Designing a minibinder against the putative toxin RelG

The site on RelG, a putative toxin from Desulfobacteraceae, mixes two kinds of chemistry. Nonpolar side chains on its strands and helices lie among lysines, arginines and acids, so a binder must cover oily surface without stranding the charges beside it. All structures here are computed, as is every judgement that a change strengthens, weakens or preserves binding.

Target sequence: MYRVSFTPVAAEMFHSLHPDIRKEIKAATKELYNNPWLGKHLEDCLASFYSLRVKRYRIIYKVDNEKRIVVVCAIGHRRDVYDVASELL

Starting binder, 94 residues: GELEELEEALRGYRLYLSVVFEDDNGRERRGRQPADPEEFEDEEERARIYRLAARFAELSPEDQEEAQRRAGRRARRRIRLYFELVPAEEAEQQ

The predicted pose of the binder on its target:
């Protein structure tokens, strides 16, 4: 139903992933073909972006409903800023 | 238990997962989502993050700013994902 594409940046991130998590990320993006709103809406007053969770990773994407395209913009590993702060304590 | 005590210590706040990323036009965007229980692998991870959040909330404003500056310096990647405490009043404003 929807096409899924990756920006050049997201494609680079995807190909840099460890093979095990890359398989899971690919499977998750395939689910977006039929349900682009599986991810949680990011609270952003300027544009509508979504975040789909795969373990500690997040797939950041937007949905162009008129063209029926999902654009994956970034893939990131969750970091805990408080882990850094614990070194100060 | 411990999680209930930690949640009470963070009363007045909402825990978010914040995202800074580059969009399809090369522009930096910022967004966030509530850090609901499913954002964690298990209760042990959630308790650990809540313990750190509670300690952060008790820091002086100066120490909080320093911790955030250190986190910012380490987040030089094109995408950054991190937990963040947001005052409950601000979170309700959407």
């Amino acid at each position: 139903m929807y096409r899924v594409s990756f920006t050049p940046v997201a494609a680079e991130m995807f190909h840099s992933l460890h093979p095990d998590i890359r398989k899971e990320i690919k499977a998750a993006t395939k689910e977006l073909y039929n349900n682009p709103w599986l991810g949680k809406h990011l609270e952003d007053c300027l544009a509508s972006f979504y975040s789909l969770r795969v373990k500690r990773y997040r797939i950041i994407y937007k949905v162009d409903n008129e063209k029926r395209i999902v654009v994956v913009c970034a893939i990131g590993h969750r970091r805990d800023v408080y882990d850094v702060a614990s070194e100060l304590l | 238990g411990e999680l209930e005590e930690l949640e009470e210590a963070l009363r007045g706040y909402r825990l978010y997962l914040s995202v800074v990323f580059e969009d399809d036009n090369g522009r930096e965007r910022r967004g966030r989502q509530p850090a609901d229980p499913e954002e964690f692998e298990d209760e042990e991870e959630r308790a650990r993050i809540y313990r750190l959040a509670a300690r952060f909330a008790e820091l002086s404003p100066e120490d909080q700013e320093e911790a955030q500056r250190r986190a910012g310096r380490r987040a030089r990647r094109r995408i950054r994902l991190y937990f963040e405490l947001v005052p409950a009043e601000e979170a309700e404003q959407q």

Each round modifies the parent, the best design so far. Residues belong to the binder unless identified as the target's.

Round 1. The variant carrying Glu39Asp, Phe83Leu and Glu84Asn is predicted to bind less well. The shorter loop acid at 39 still pairs with target Lys40, but its salt bridge to target Arg58 gives way to a backbone hydrogen bond. Leu83 stays against target Arg78, and position 84 remains peripheral. Asp24 also loses target Lys62, so weaker charge pairing may be responsible.

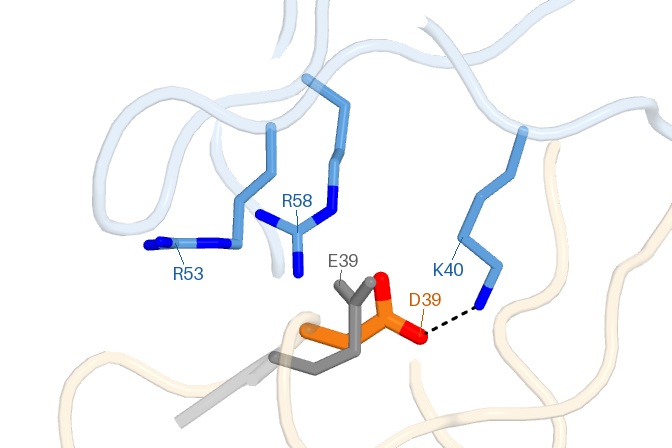
Glu39Asp near target Lys40, Arg53 and Arg58, with the old side chain gray, the new one orange and target residues blue. In every panel, a dashed line is a polar contact in that particular model; some don't hold up in repeat predictions, and the text doesn't count them.

Round 2. The predicted effect of Leu15Ile, Ala71Ile and Leu81Ala on binding is strongly detrimental. In the third strand, Leu81 lies against target Arg58, Gly76, His77 and Arg78 and bonds backbone to backbone with target Arg79. Alanine gives up these contacts, probably outweighing Ile71's new packing on target Val84 and Leu88. Ile15 makes no lasting contact.

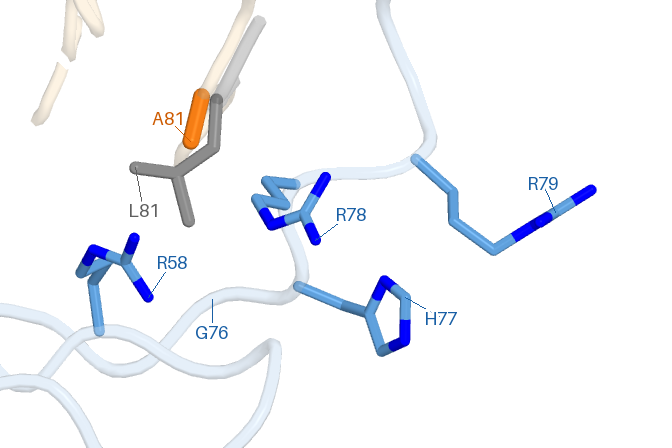
Leu81Ala beside target Arg58 and Gly76 through Arg79.

Round 3. With Arg27Gln and Tyr82Phe, affinity is expected to fall. Position 27 stays clear of the target. Without its hydroxyl, strand residue 82 leaves target Val81 and only grazes target Arg79, while Asp23 and Asp24 lose their contacts with target Phe49 and Lys62. The binder may be seated differently.

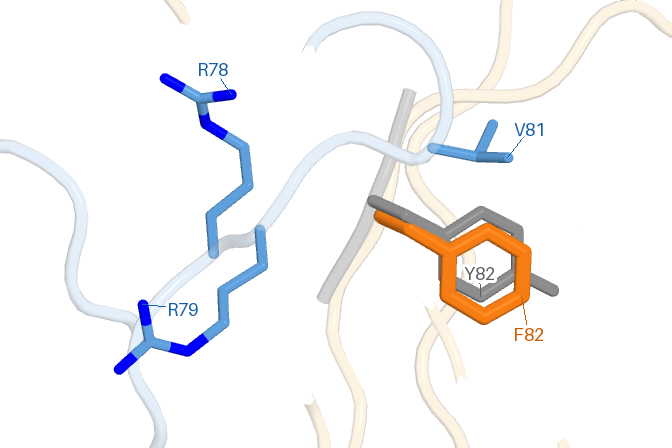
Tyr82Phe near target Arg78, Arg79 and Val81.

Round 4. Against the parent, Glu45Asp, Leu81Pro and Tyr82Phe give far worse predicted binding. No reliable complex emerges, so explanations rest on the parent's contacts. Proline lacks an amide hydrogen and suits strands poorly, which could disrupt pairing with target Arg79. Shortening Glu45 may also strain its salt bridges to target Arg56 and Arg78.

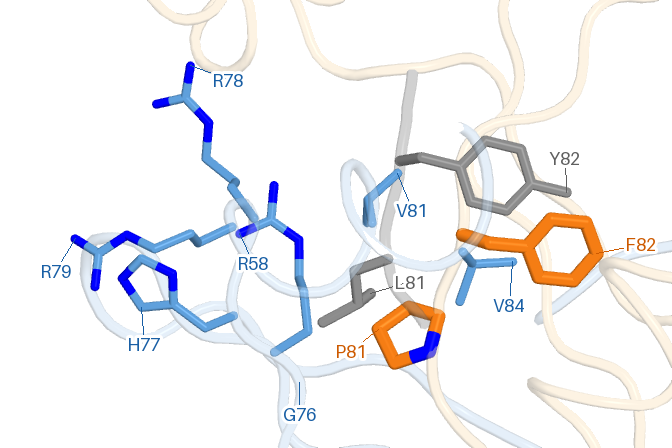
Leu81Pro and Tyr82Phe with target Arg58, Gly76 through Arg79, Val81 and Val84.

Round 5. A variant with Leu15Val, Phe21Met and Arg29Glu is modelled as a weaker binder. Met21, in the first strand, keeps target Phe49 and Ile60 and adds target Leu46, while Val15 sits out of contact. Glu29 abandons the packing that arginine makes on target Phe49, and Asp23 loses that ring too, plausibly leaving it less well covered.

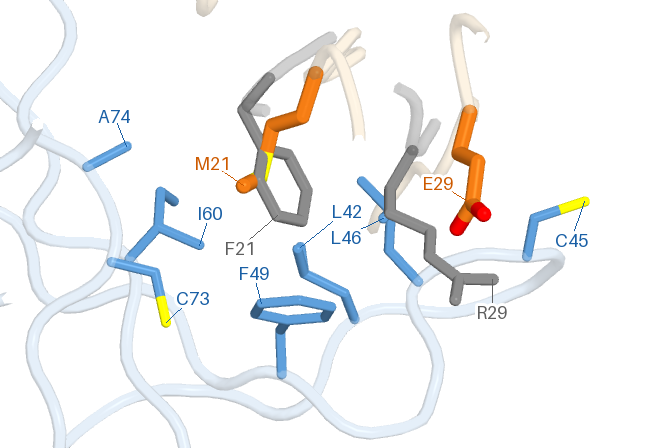
Phe21Met and Arg29Glu near target Leu42, Leu46, Phe49 and Ile60.

Round 6. The computed effect of Leu15Val, Arg77Phe and Arg78Tyr on binding is unfavorable. Phe77 removes a like charge near target Arg79 but finds no partner, and Val15 again has none. Tyr78 packs on target Val9 and Met13 at the expense of the salt bridge to target Glu12, possibly a poor trade.

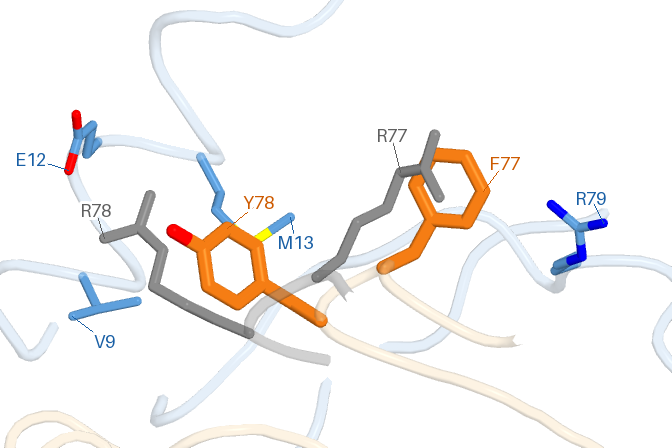
Arg78Tyr and Arg77Phe near target Val9, Glu12, Met13 and Arg79.

Round 7. For affinity, Arg29Lys and Arg77Asp are expected to be detrimental. Asp77 forms no stable pair with target Arg79 despite their opposite charges. Lys29 moves from target Phe49 to target Leu46. Since glutamate also loses Phe49, arginine's flat guanidinium group may suit that ring better than charge alone does.

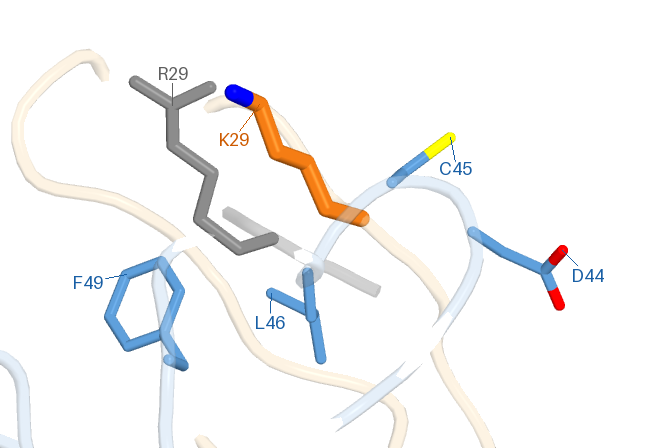
Arg29Lys near target Asp44, Cys45, Leu46 and Phe49.

Round 8. Compared with the parent, Glu38Asp and Ala75Trp are predicted to bind better. Asp38 shifts its salt bridge from target Lys40 to target Arg53, and Asp36 gains bridges to target Arg53 and Arg58. Where alanine makes no contact, the broad ring of Trp75 rests on target Arg79 and Val84. Either change could account for the gain, and both enter the new parent.

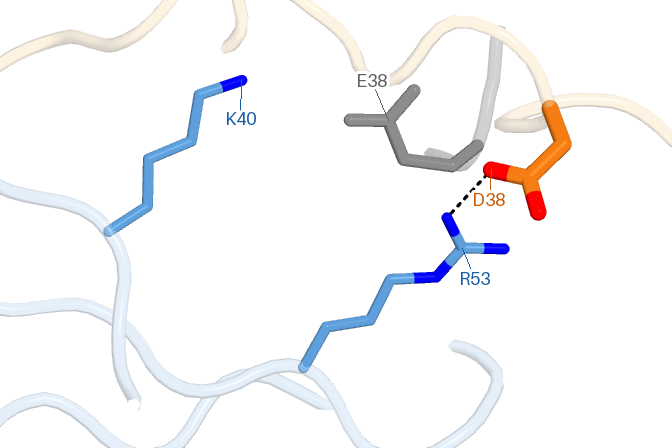
Glu38Asp beside target Lys40 and Arg53.

Round 9. The variant bearing Arg32Lys and Phe56Met is predicted to be about neutral for binding. Lys32 preserves both the backbone bond to target Glu43 and the salt bridge to target Asp44. Met56 only brushes target Ala85, replacing a ring with no firm contact in this parent. The parent is retained.

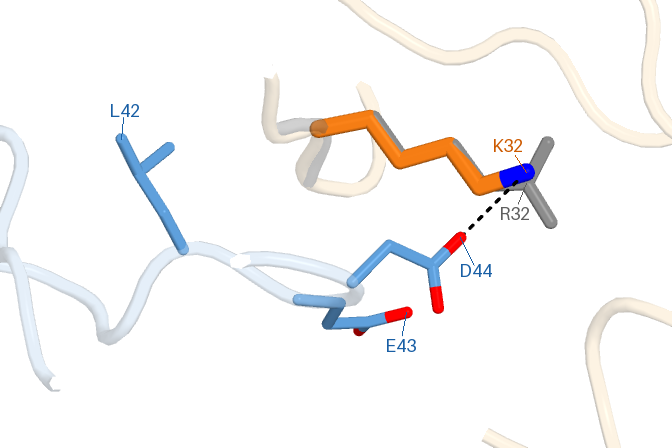
Arg32Lys beside target Leu42, Glu43 and Asp44.

Round 10. The modelled effect of Arg55Trp and Phe83Leu on binding is adverse. Helical Trp55 extends its packing from target Leu89 to target Ala85 and Ser86. Leu83 keeps target Arg78 and adds a backbone bond to target Arg79. These contacts do not explain the decline, although Leu83 also appears in round 1.

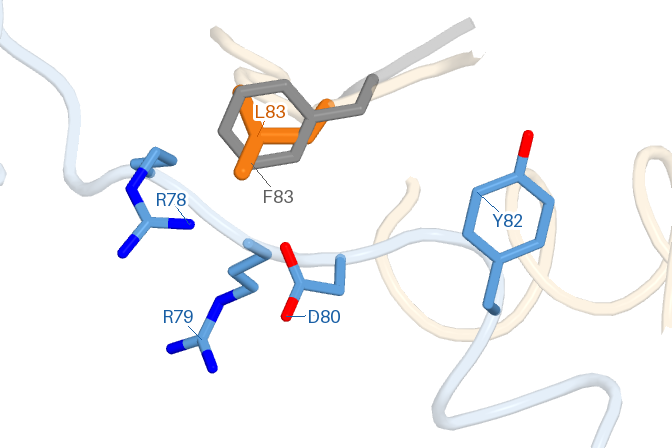
Phe83Leu near target Arg78, Arg79, Asp80 and Tyr82.

Round 11. With Glu22Ser and Arg77Lys, expected affinity drops sharply. Ser22 loses only glancing contacts, and Lys77 retains the like charge near target Arg79. Such modest local changes hardly explain the drop. It may reflect losses nearby, where Phe21, Asp23 and Asp24 give up interactions with target Leu42, Phe49 and Lys62, respectively.

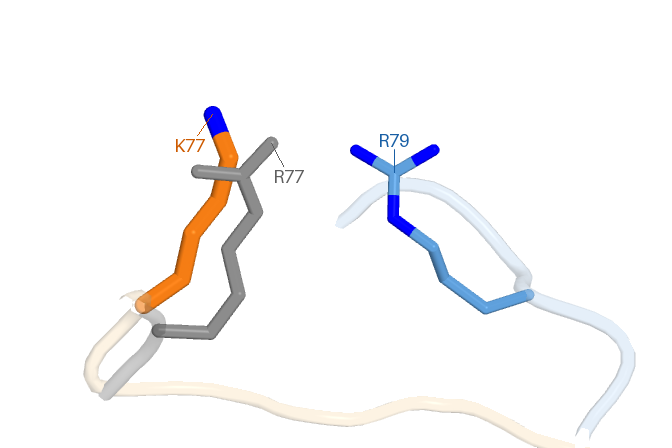
Arg77Lys beside target Arg79.

Round 12. Relative to the parent, Arg30Ser, Gln33Val and Leu81Ile give better computed binding. Ile81 keeps leucine's packing and restores the backbone bond to target Arg79, absent in this parent. Val33 holds target Leu42 but forfeits a hydrogen bond to target Ser51, and Ser30 stays marginal. Valine and isoleucine, being beta-branched, may steady their strands. All three swaps carry forward.

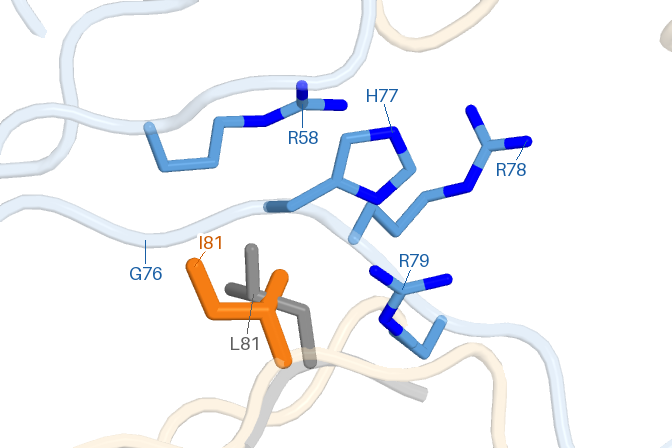
Leu81Ile against target Arg58 and Gly76 through Arg79.

Round 13. The variant combining Phe40Leu, Arg48Gln and Phe83Tyr is predicted to be strongly destabilizing for binding. Gln48 sheds a like-charge approach to target Arg56, but also its salt bridge to target Asp83. Tyr83 keeps target Arg78 and trades packing on target Asp80 for a backbone bond to target Tyr82. Leu40 withdraws from target Arg53, and Asp38 loses target Lys40 and Arg53. The lost polar contacts are a plausible cause.

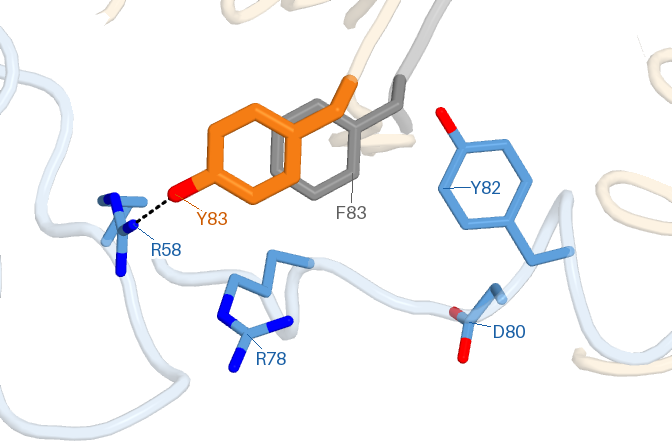
Phe83Tyr near target Arg58, Arg78, Asp80 and Tyr82.

Round 14. The predicted effect of Arg32Leu, Arg55Leu and Ala71Ile on binding is favorable. Leu32 keeps its backbone bond to target Glu43 while losing the bridge to target Asp44. Leu55 still packs on target Leu89, and helical Ile71 adds target Tyr82 to contacts with target Val81 and Val84. Fuller nonpolar packing may explain the gain, which also suggests that Ile71 was not the problem in round 2. This becomes the parent.

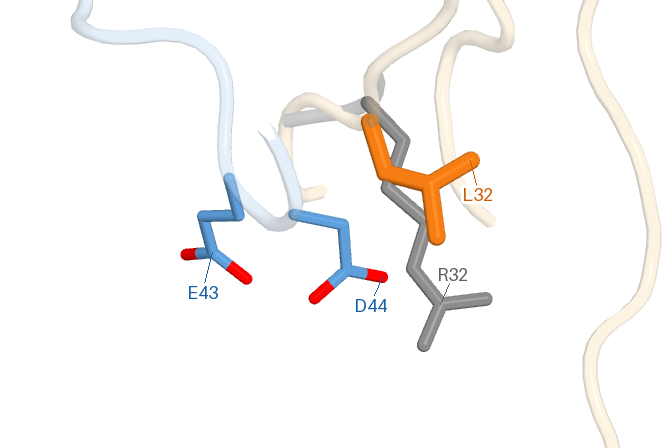
Arg32Leu beside target Glu43 and Asp44.

Round 15. For affinity, Phe40Glu and Trp75Ala are expected to be highly detrimental. Glu40 gains a salt bridge to target Arg53, but Asp38 loses that residue and target Lys40, as in round 13. Ala75 cannot reproduce tryptophan's packing on target Arg79 and Val81. The result fits a useful role for Trp75 without isolating it.

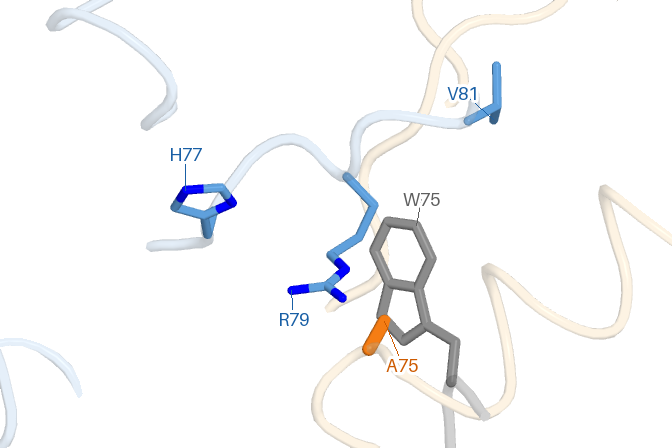
Trp75Ala near target His77, Arg79 and Val81.

Round 16. Against the parent, Asp23Tyr, Leu59Tyr and Leu85Phe are computed to bind far worse, and no trustworthy pose is found. In the parent, Asp23 meets target Phe49, Leu59 meets target Ala85 and Leu88, and Leu85 meets target Tyr82. Bulkier rings may crowd these occupied sites.

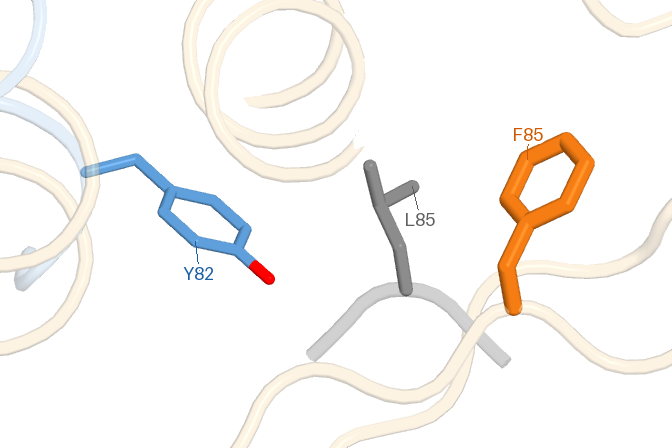
Leu85Phe beside target Tyr82, with the variant laid onto the earlier design's pose.

The best design is that of round 14, predicted to bind far better than the start, with a confidently modelled interface. It carries Arg30Ser, Arg32Leu, Gln33Val, Glu38Asp, Arg55Leu, Ala71Ile, Ala75Trp and Leu81Ile.

Final sequence: GELEELEEALRGYRLYLSVVFEDDNGRERSGLVPADPDEFEDEEERARIYRLAALFAELSPEDQEEAQRRIGRRWRRRIRIYFELVPAEEAEQQ

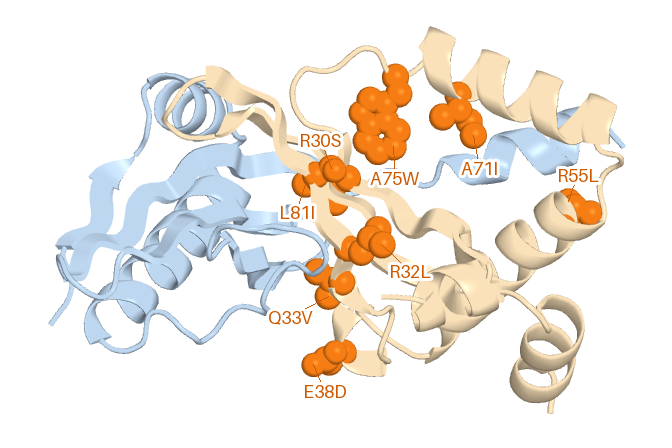
The final complex, with the target pale blue, the binder pale orange and side chains that differ from the start as orange spheres.

The predictions favor a branched aliphatic residue at 81, packed on target Arg58, Gly76 and Arg78, with its backbone paired to target Arg79. They favor Trp75, Ile71 and leucines at 55 and 59 over the target's last residues, and Phe21 and Arg29 against target Phe49. Around this packing, acids at 24, 38, 39 and 45 answer the target's basic residues, while Arg48 pairs with target Asp80. At 32, the backbone bond persists with every side chain tried.

The predictions disfavor alanine or proline at 81, loss of the rings at 40, 75 or 83, and added aromatics at 23, 59 and 85 together. Removing the like charge at 77 brings no predicted gain in the combinations tried. Because every round combines swaps, these preferences remain inferences about individual positions.